# A minibinder for a DUF1826 domain-containing protein

The starting design was a 64-residue minibinder set against a DUF1826 domain-containing protein from Gemmata sp. JC673. All structures and outcomes described here were computed, and none was measured.

Target sequence: MTTAPAALHTPVWDYAAVAAFDRSTEDALLIERSPLPEVAGAMRAARVHDWRSSVNAADINGKVAAGLAALGLDCPPLAADIATVARSFLAQFAAPAASLRIEVVTTSTCPKFHCDNIRVRVVATYHGPGTEYVATAAPGDVRAAPTGALLFLKGHKHPTHADAVLHRSPTVPAGEKRLCVVLDI

Starting binder sequence: MTFDELRDVLRDLYGDIFNIDEYEVRRYADGDFSPINVDGDEYEIRRIDRGDDDYEYELRRLRR

Here is the predicted structure of the unmutated complex.
């Protein structure tokens, strides 16, 4: 039996797939998910702002709620999904804490292709265009994570990092806002 | 202070896992995302021009 196309499939956090990625020499993993439909309505009141924190298993819910409130985002399904993603990320990597960033932007935050000096990043775009990435072997073939997807990226501190992928923030179309959540370890 | 010193100050306050890069600090100093919000604490980042090639930063906590 073949699985449905990734755009029609919303897998739960796949611990086995992420563990295999972590052990591999692949620098990126894309897990496609359906977008949260409630987010588009919440974006009307969203403030263009960047909110940052450090989170651990005990404070994820409070920190996510505080971050979304700071951005004017009243969206319980969004809060629940960010919290689930953050909790799964910490558990997957047995990490005591992660850096969390929630941002609503109208411009590209980091427009040049780069790799960060961290162990692992997971990035999710909840509204607007997704993170762009390329294989260093084929830099003209720019790909974008679909809205709702989880994009995992190895950084320079990852023991099997292979310099195989670069990523950047996308251009945001005029008059639109992008909602992006980033977790780093 | 230098960028490295600014990052270390924030790590001392918010934990070693906290991360920010210099491109982002420059955007805050230019007003693109000012002020920075870390755990509900708001900071203004200003660039201090010490000469043509020396850029330093000031981090100032805003009252709320």
């Amino acid at each position: 039996m073949t699985t449905a196309p990734a755009a029609l499939h919303t897998p739960v956090w796949d611990y086995a797939a992420v563990a295999a990625f972590d052990r591999s020499t692949e620098d990126a993993l894309l897990i496609e998910r359906s977008p949260l439909p409630e987010v588009a309505g919440a974006m009307r009141a969203a403030r263009v702002h960047d909110w940052r924190s450090s989170v651990n298993a005990a404070d994820i819910n409070g920190k996510v709620a505080a971050g979304l409130a700071a951005l004017g985002l009243d969206c319980p399904p969004l809060a629940a999904d960010i919290a689930t993603v953050a909790r799964s990320f910490l558990a997957q990597f047995a990490a005591p804490a992660a850096s969390l960033r929630i941002e609503v932007v109208t411009t590209s935050t980091c427009p040049k292709f780069h790799c960060d000096n961290i162990r692992v990043r997971v990035v999710a775009t909840y509204h607007g265009p997704g993170t762009e990435y390329v294989a260093t072997a084929a830099p003209g073939d720019v790909r974008a994570a679909p809205t709702g997807a989880l994009l995992f990226l190895k950084g320079h501190k990852h023991p099997t990092h292979a310099d195989a992928v670069l990523h950047r923030s996308p251009t945001v179309p005029a008059g639109e806002k992008r909602l992006c959540v980033v977790l780093d370890i | 202070m230098t960028f490295d010193e600014l990052r270390d100050v924030l790590r001392d306050l918010y934990g070693d896992i906290f991360n920010i890069d210099e491109y982002e600090v420059r955007r805050y100093a230019d007003g693109d995302f000012s002020p920075i919000n870390v755990d509900g604490d708001e900071y203004e980042i200003r660039r201090i021009d010490r000469g043509d090639d020396d850029y330093e930063y000031e981090l100032r906590r805003l009252r709320r």

The binder's N37, in strand 1, and nearby D39 paired with the backbone of target R52. Binder F18, I20, E24 and Y28 also gathered around that arginine. On one side, I17 lay on a largely nonpolar target patch at A97, A98 and I185. On the other, helix 2 presented Y23 and R27 to the target loop spanning T107 to C110.

Each design was compared with the baseline, the best design up to that point, which stayed in place unless a higher-ranking one replaced it.

## Helix 2 and the loops

F3Y/I17D was predicted to bind more weakly. Position 3, in helix 1, had no steady contact with either side chain. In the loop, I17 had rested on target S54, A97, A98 and I185, whereas aspartate reached only A97, and hydrogen bonds to target S54, R52 and T107 disappeared elsewhere. A charge beside a nonpolar patch was the likelier cause, though it was not tested alone.

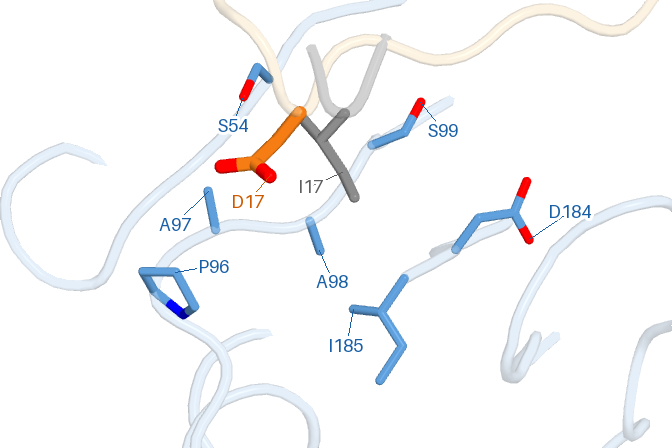
I17D near target S54, A97, A98 and I185, with the old side chain gray, the new one orange and target residues blue. Each close-up shows one of several predicted models, with close polar atoms joined by dashes; a bond that most other predictions lack is treated as absent in the text.

Predicted affinity fell sharply with E24D/D39N, and the binder could not be placed reliably. E24, in helix 2, had formed salt bridges with target R52 and R101, while the loop residue D39 had bonded to target S53 and paired with K63. Shortening one acid or neutralizing the other could have been responsible.

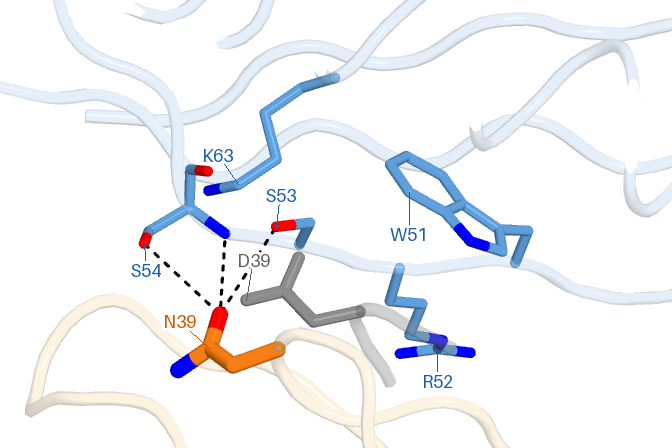
D39N beside target R52, S53 and K63.

R27V ranked far lower. The arginine had reached from helix 2 to hydrogen-bond with target T107 and the backbone of S108 and T109. Valine has neither that length nor side-chain donors, which may explain why no dependable complex emerged.

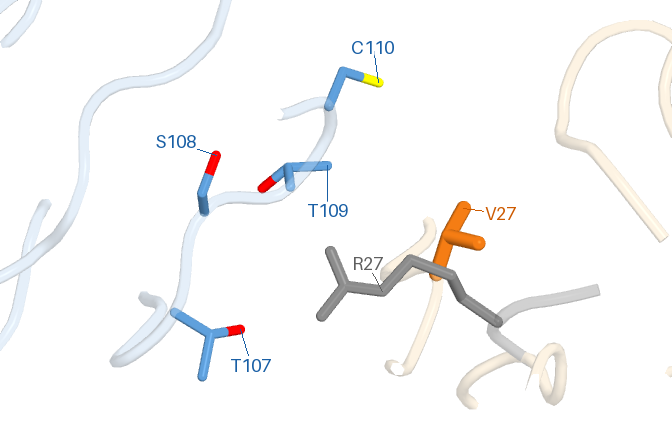
R27V overlaid on the earlier pose, near target T107, S108 and T109.

I17D/R27Y was also predicted to be very harmful, leaving the binding mode uncertain. It put a charge where I17 had met the target's nonpolar patch and exchanged the flexible donor at 27 for a rigid ring. Their separate costs were unknown.

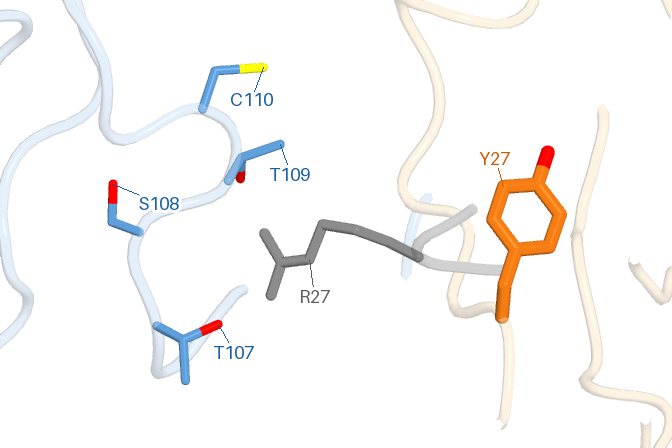
R27Y overlaid on the earlier pose, beside target T107 to C110.

D21E was predicted to be harmless, with no clear gain. Either acid left this loop position near the like charge of target D116. Binder Y23 gained hydrogen bonds to target H114 and D116, and F33 left target V105, with little net effect.

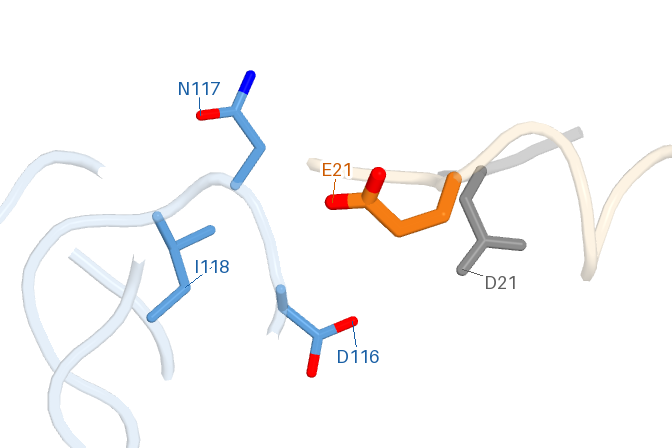
D21E near target D116, N117 and I118.

R27Q/V38A was expected to reduce affinity greatly, and its placement was unresolved. Glutamine can donate hydrogen bonds, but it is neutral and shorter than the arginine that had reached the target loop. V38, in strand 1, had only grazed target R52, although trimming it may also have mattered.

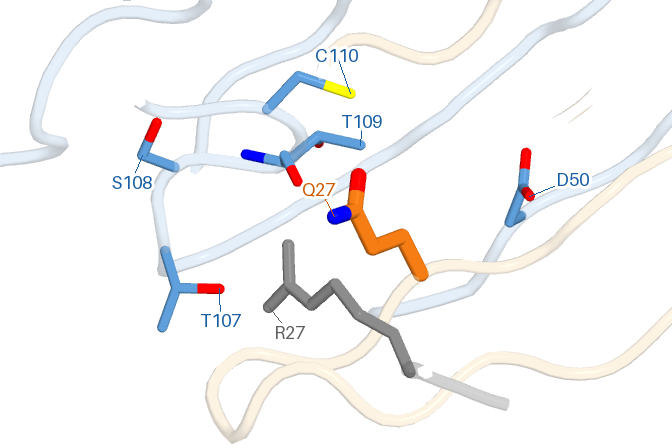
R27Q overlaid on the earlier pose, with target D50 and T107 to C110.

## The loop after helix 1

With I17Q, the ranking stayed about level. Glutamine kept contact with target A97 and A98 but gave up S54 and I185. Elsewhere, hydrogen bonds to target S54 and T107 were lost and one to H49 appeared. The edge of the patch evidently tolerated a neutral polar side chain.

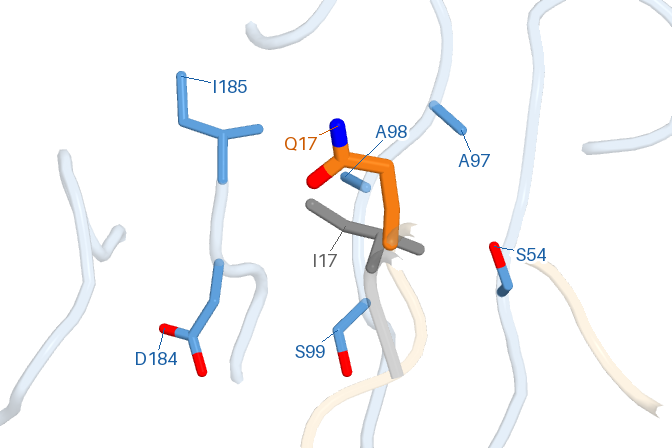
I17Q beside target S54, A97, A98 and I185.

For F18Y, predicted affinity dropped steeply. The phenylalanine had lain against target R52, and adding just a hydroxyl left no trustworthy arrangement of the complex. That group may have lacked room or a partner, but the contacts did not reveal why.

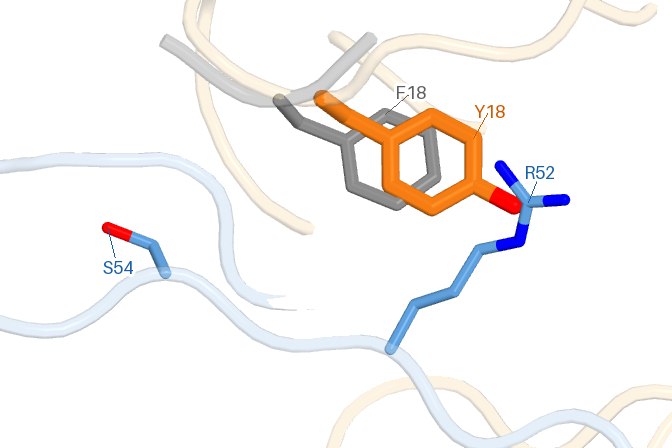
F18Y near target R52 and S54.

N19Y/E42M was predicted to bind more tightly and became the baseline. N19 had offered only a backbone hydrogen bond to target R52. Tyrosine kept it, added another to target S99, hydrogen-bonded to D116 and lay against D116 and I118. A ring with a polar tip plausibly suits this mixed surface. In strand 2, position 42 went from no steady contact to brushing target H49, so Y19 seemed the larger contributor, though neither change was isolated.

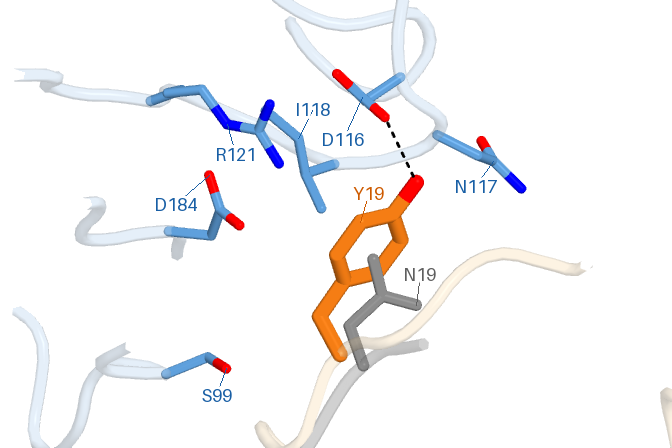
N19Y among target S99, D116 and I118.

## The helices and the region around strand 1

Y14W/R27E ranked lower. In helix 1, tryptophan only skimmed target S54, where Y14 had made a backbone hydrogen bond. E27 rested on target P111 and K112, giving up arginine's bonds to the backbone of S108 and T109, which a carboxylate could not donate. Other contacts shifted too, including the loss of binder Y28's bond to target D50, so the cause remained unassigned.

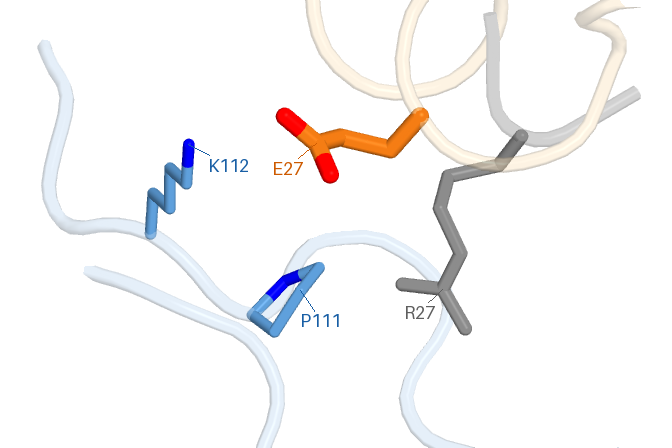
R27E near target P111 and K112, with the old binder overlaid on the new pose.

I36A was predicted to be highly harmful, and no convincing complex formed. This strand 1 isoleucine had hardly met target R52, so direct contact did not explain the loss. Its bulk may have supported the binder's own fold.

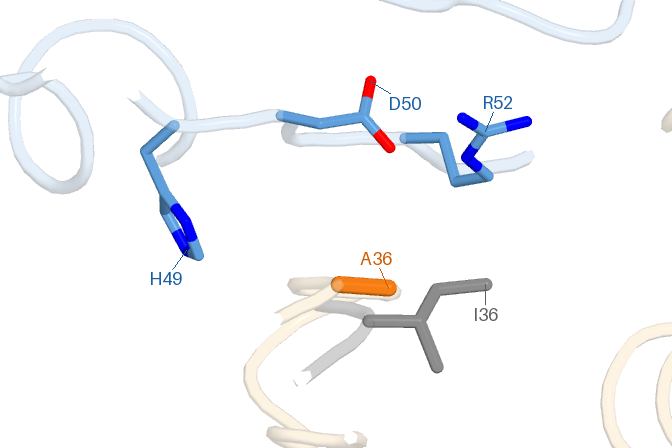
I36A near target H49, D50 and R52.

Predicted affinity rose with I17V/E24R, and both changes were carried forward. Valine kept isoleucine's contacts with target A97, A98 and I185. Reversing the charge at 24 traded salt bridges to target R52 and R101 for ones to D50 and E103, and added a hydrogen bond to T109. The target's mixed charges apparently accommodated either sign, even with R24 close to those arginines. The new contacts pointed to R24, but the paired changes left that unproven.

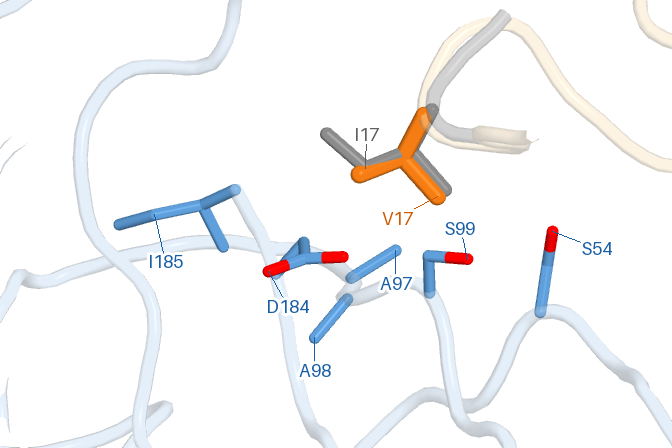
I17V beside target A97, A98 and I185.

F33W ranked much lower. The loop phenylalanine had by then settled against target T109, while tryptophan found no steady partner. The binder shifted, separating V17 from target I185, Y19 from R52 and Y23 from C110. The larger ring probably did not fit the existing arrangement.

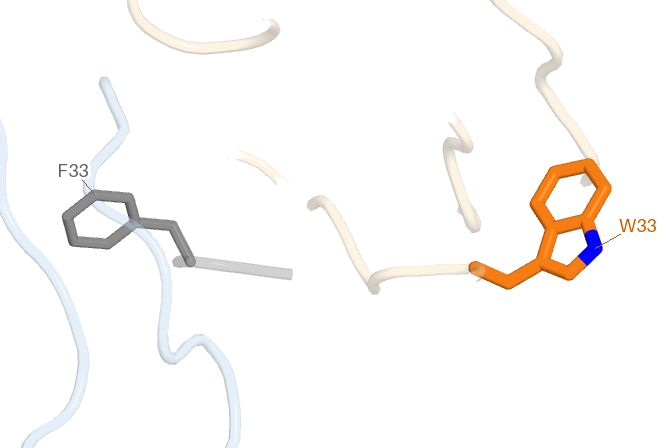
F33W with the old binder overlaid on the new pose and no target residue close enough to draw.

A large loss of affinity was expected for D21G/R27G, whose position on the target was uncertain. Removing D21 eliminated a like charge near target D116, but removing R27 took away the donors to the backbone of target S108 and T109. The glycines may also have loosened the loop and helix 2.

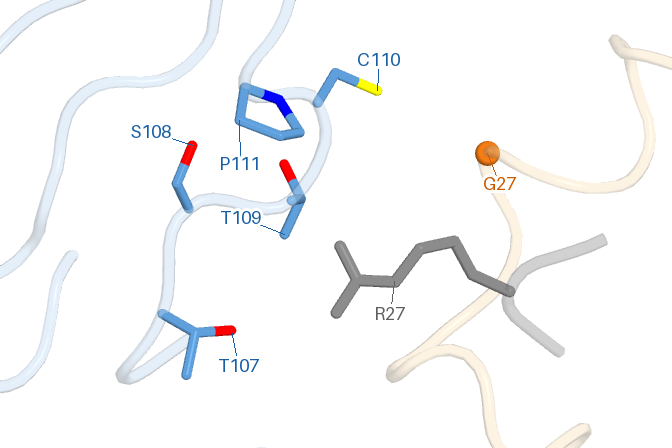
R27G overlaid on the earlier pose, beside target T107 to P111.

## Strand 1 and its neighbors

I20Y/N37W was predicted to bind far more weakly and yielded no reliable placement. The loop residue I20 had leaned on target R52. N37 had hydrogen-bonded to target H49, touched H49 and W51, and paired with the backbone of R52. Either new ring could have crowded this region.

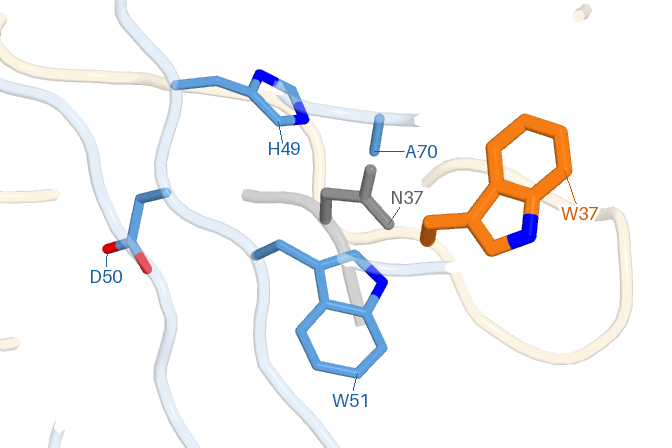
N37W overlaid on the earlier pose, near target H49, D50 and W51.

I36L was predicted to be helpful and entered the baseline. Leucine made less contact with target R52 than isoleucine had in the preceding baseline, but binder V38 now rested on that arginine and Y28 regained a hydrogen bond to it. Binder R27 lost its bond to target S108, and Y28 eased off D50. Together with I36A, this suggested that hydrophobic bulk at 36 acted indirectly, by positioning its neighbors.

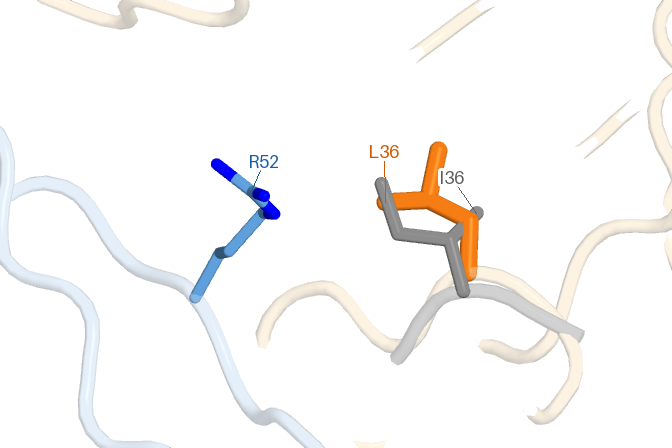
I36L beside target R52.

S34F/N37G ranked far lower, with the complex poorly defined. Both the loop serine and the asparagine had hydrogen-bonded to target H49, and neither new side chain could do so. Glycine may also have weakened the strand that paired with target R52, but the two effects could not be separated.

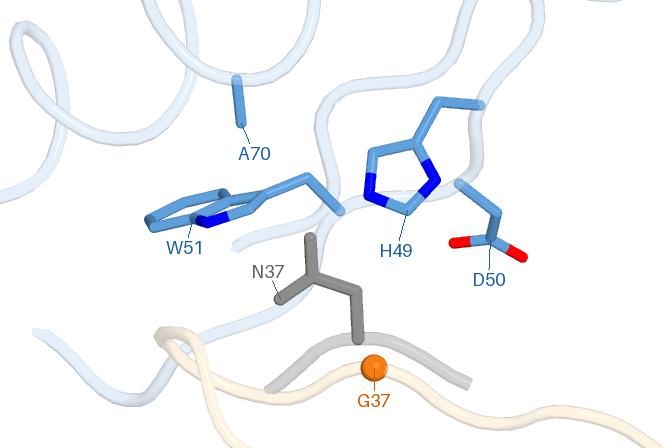
N37G overlaid on the earlier pose, near target H49, D50 and W51.

## What the target wants

The best design combined I17V/N19Y/E24R/I36L/E42M. It ranked far higher than the start, and its interface was predicted with confidence.

Final binder sequence: MTFDELRDVLRDLYGDVFYIDEYRVRRYADGDFSPLNVDGDMYEIRRIDRGDDDYEYELRRLRR

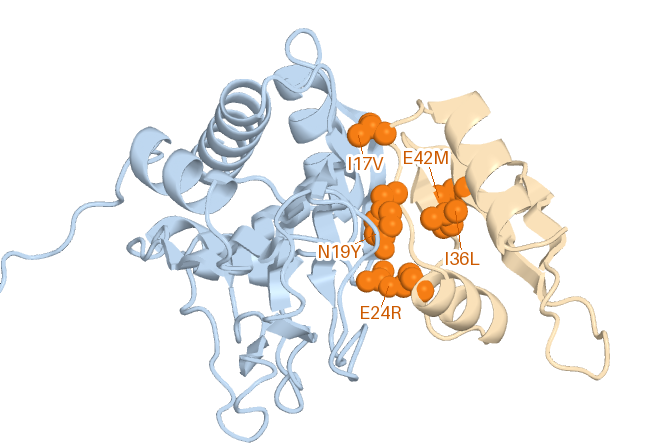
The final complex, with the target pale blue, the binder pale orange and side chains that differ from the start as orange spheres.

The predictions favored a binder built around target R52, with N37 and D39 pairing to its backbone and F18, I20, Y28 and V38 around it. Single changes supported phenylalanine at binder positions 18 and 33, leucine at 36, and arginine at 27 to donate to the target's T109 loop.

Evidence from paired changes was less certain. It favored tyrosine at 19 against target D116 and I118, arginine at 24 near target E103, and retaining small polar residues at 34 and 37 for target H49 and an acid at 39 for K63. Position 17 accepted uncharged side chains beside target A97 and A98, and position 21 accepted either acid.

The predictions argued against enlarging the rings at 18 or 33, shrinking 36 to alanine, replacing R27 and, more tentatively, placing aspartate at 17.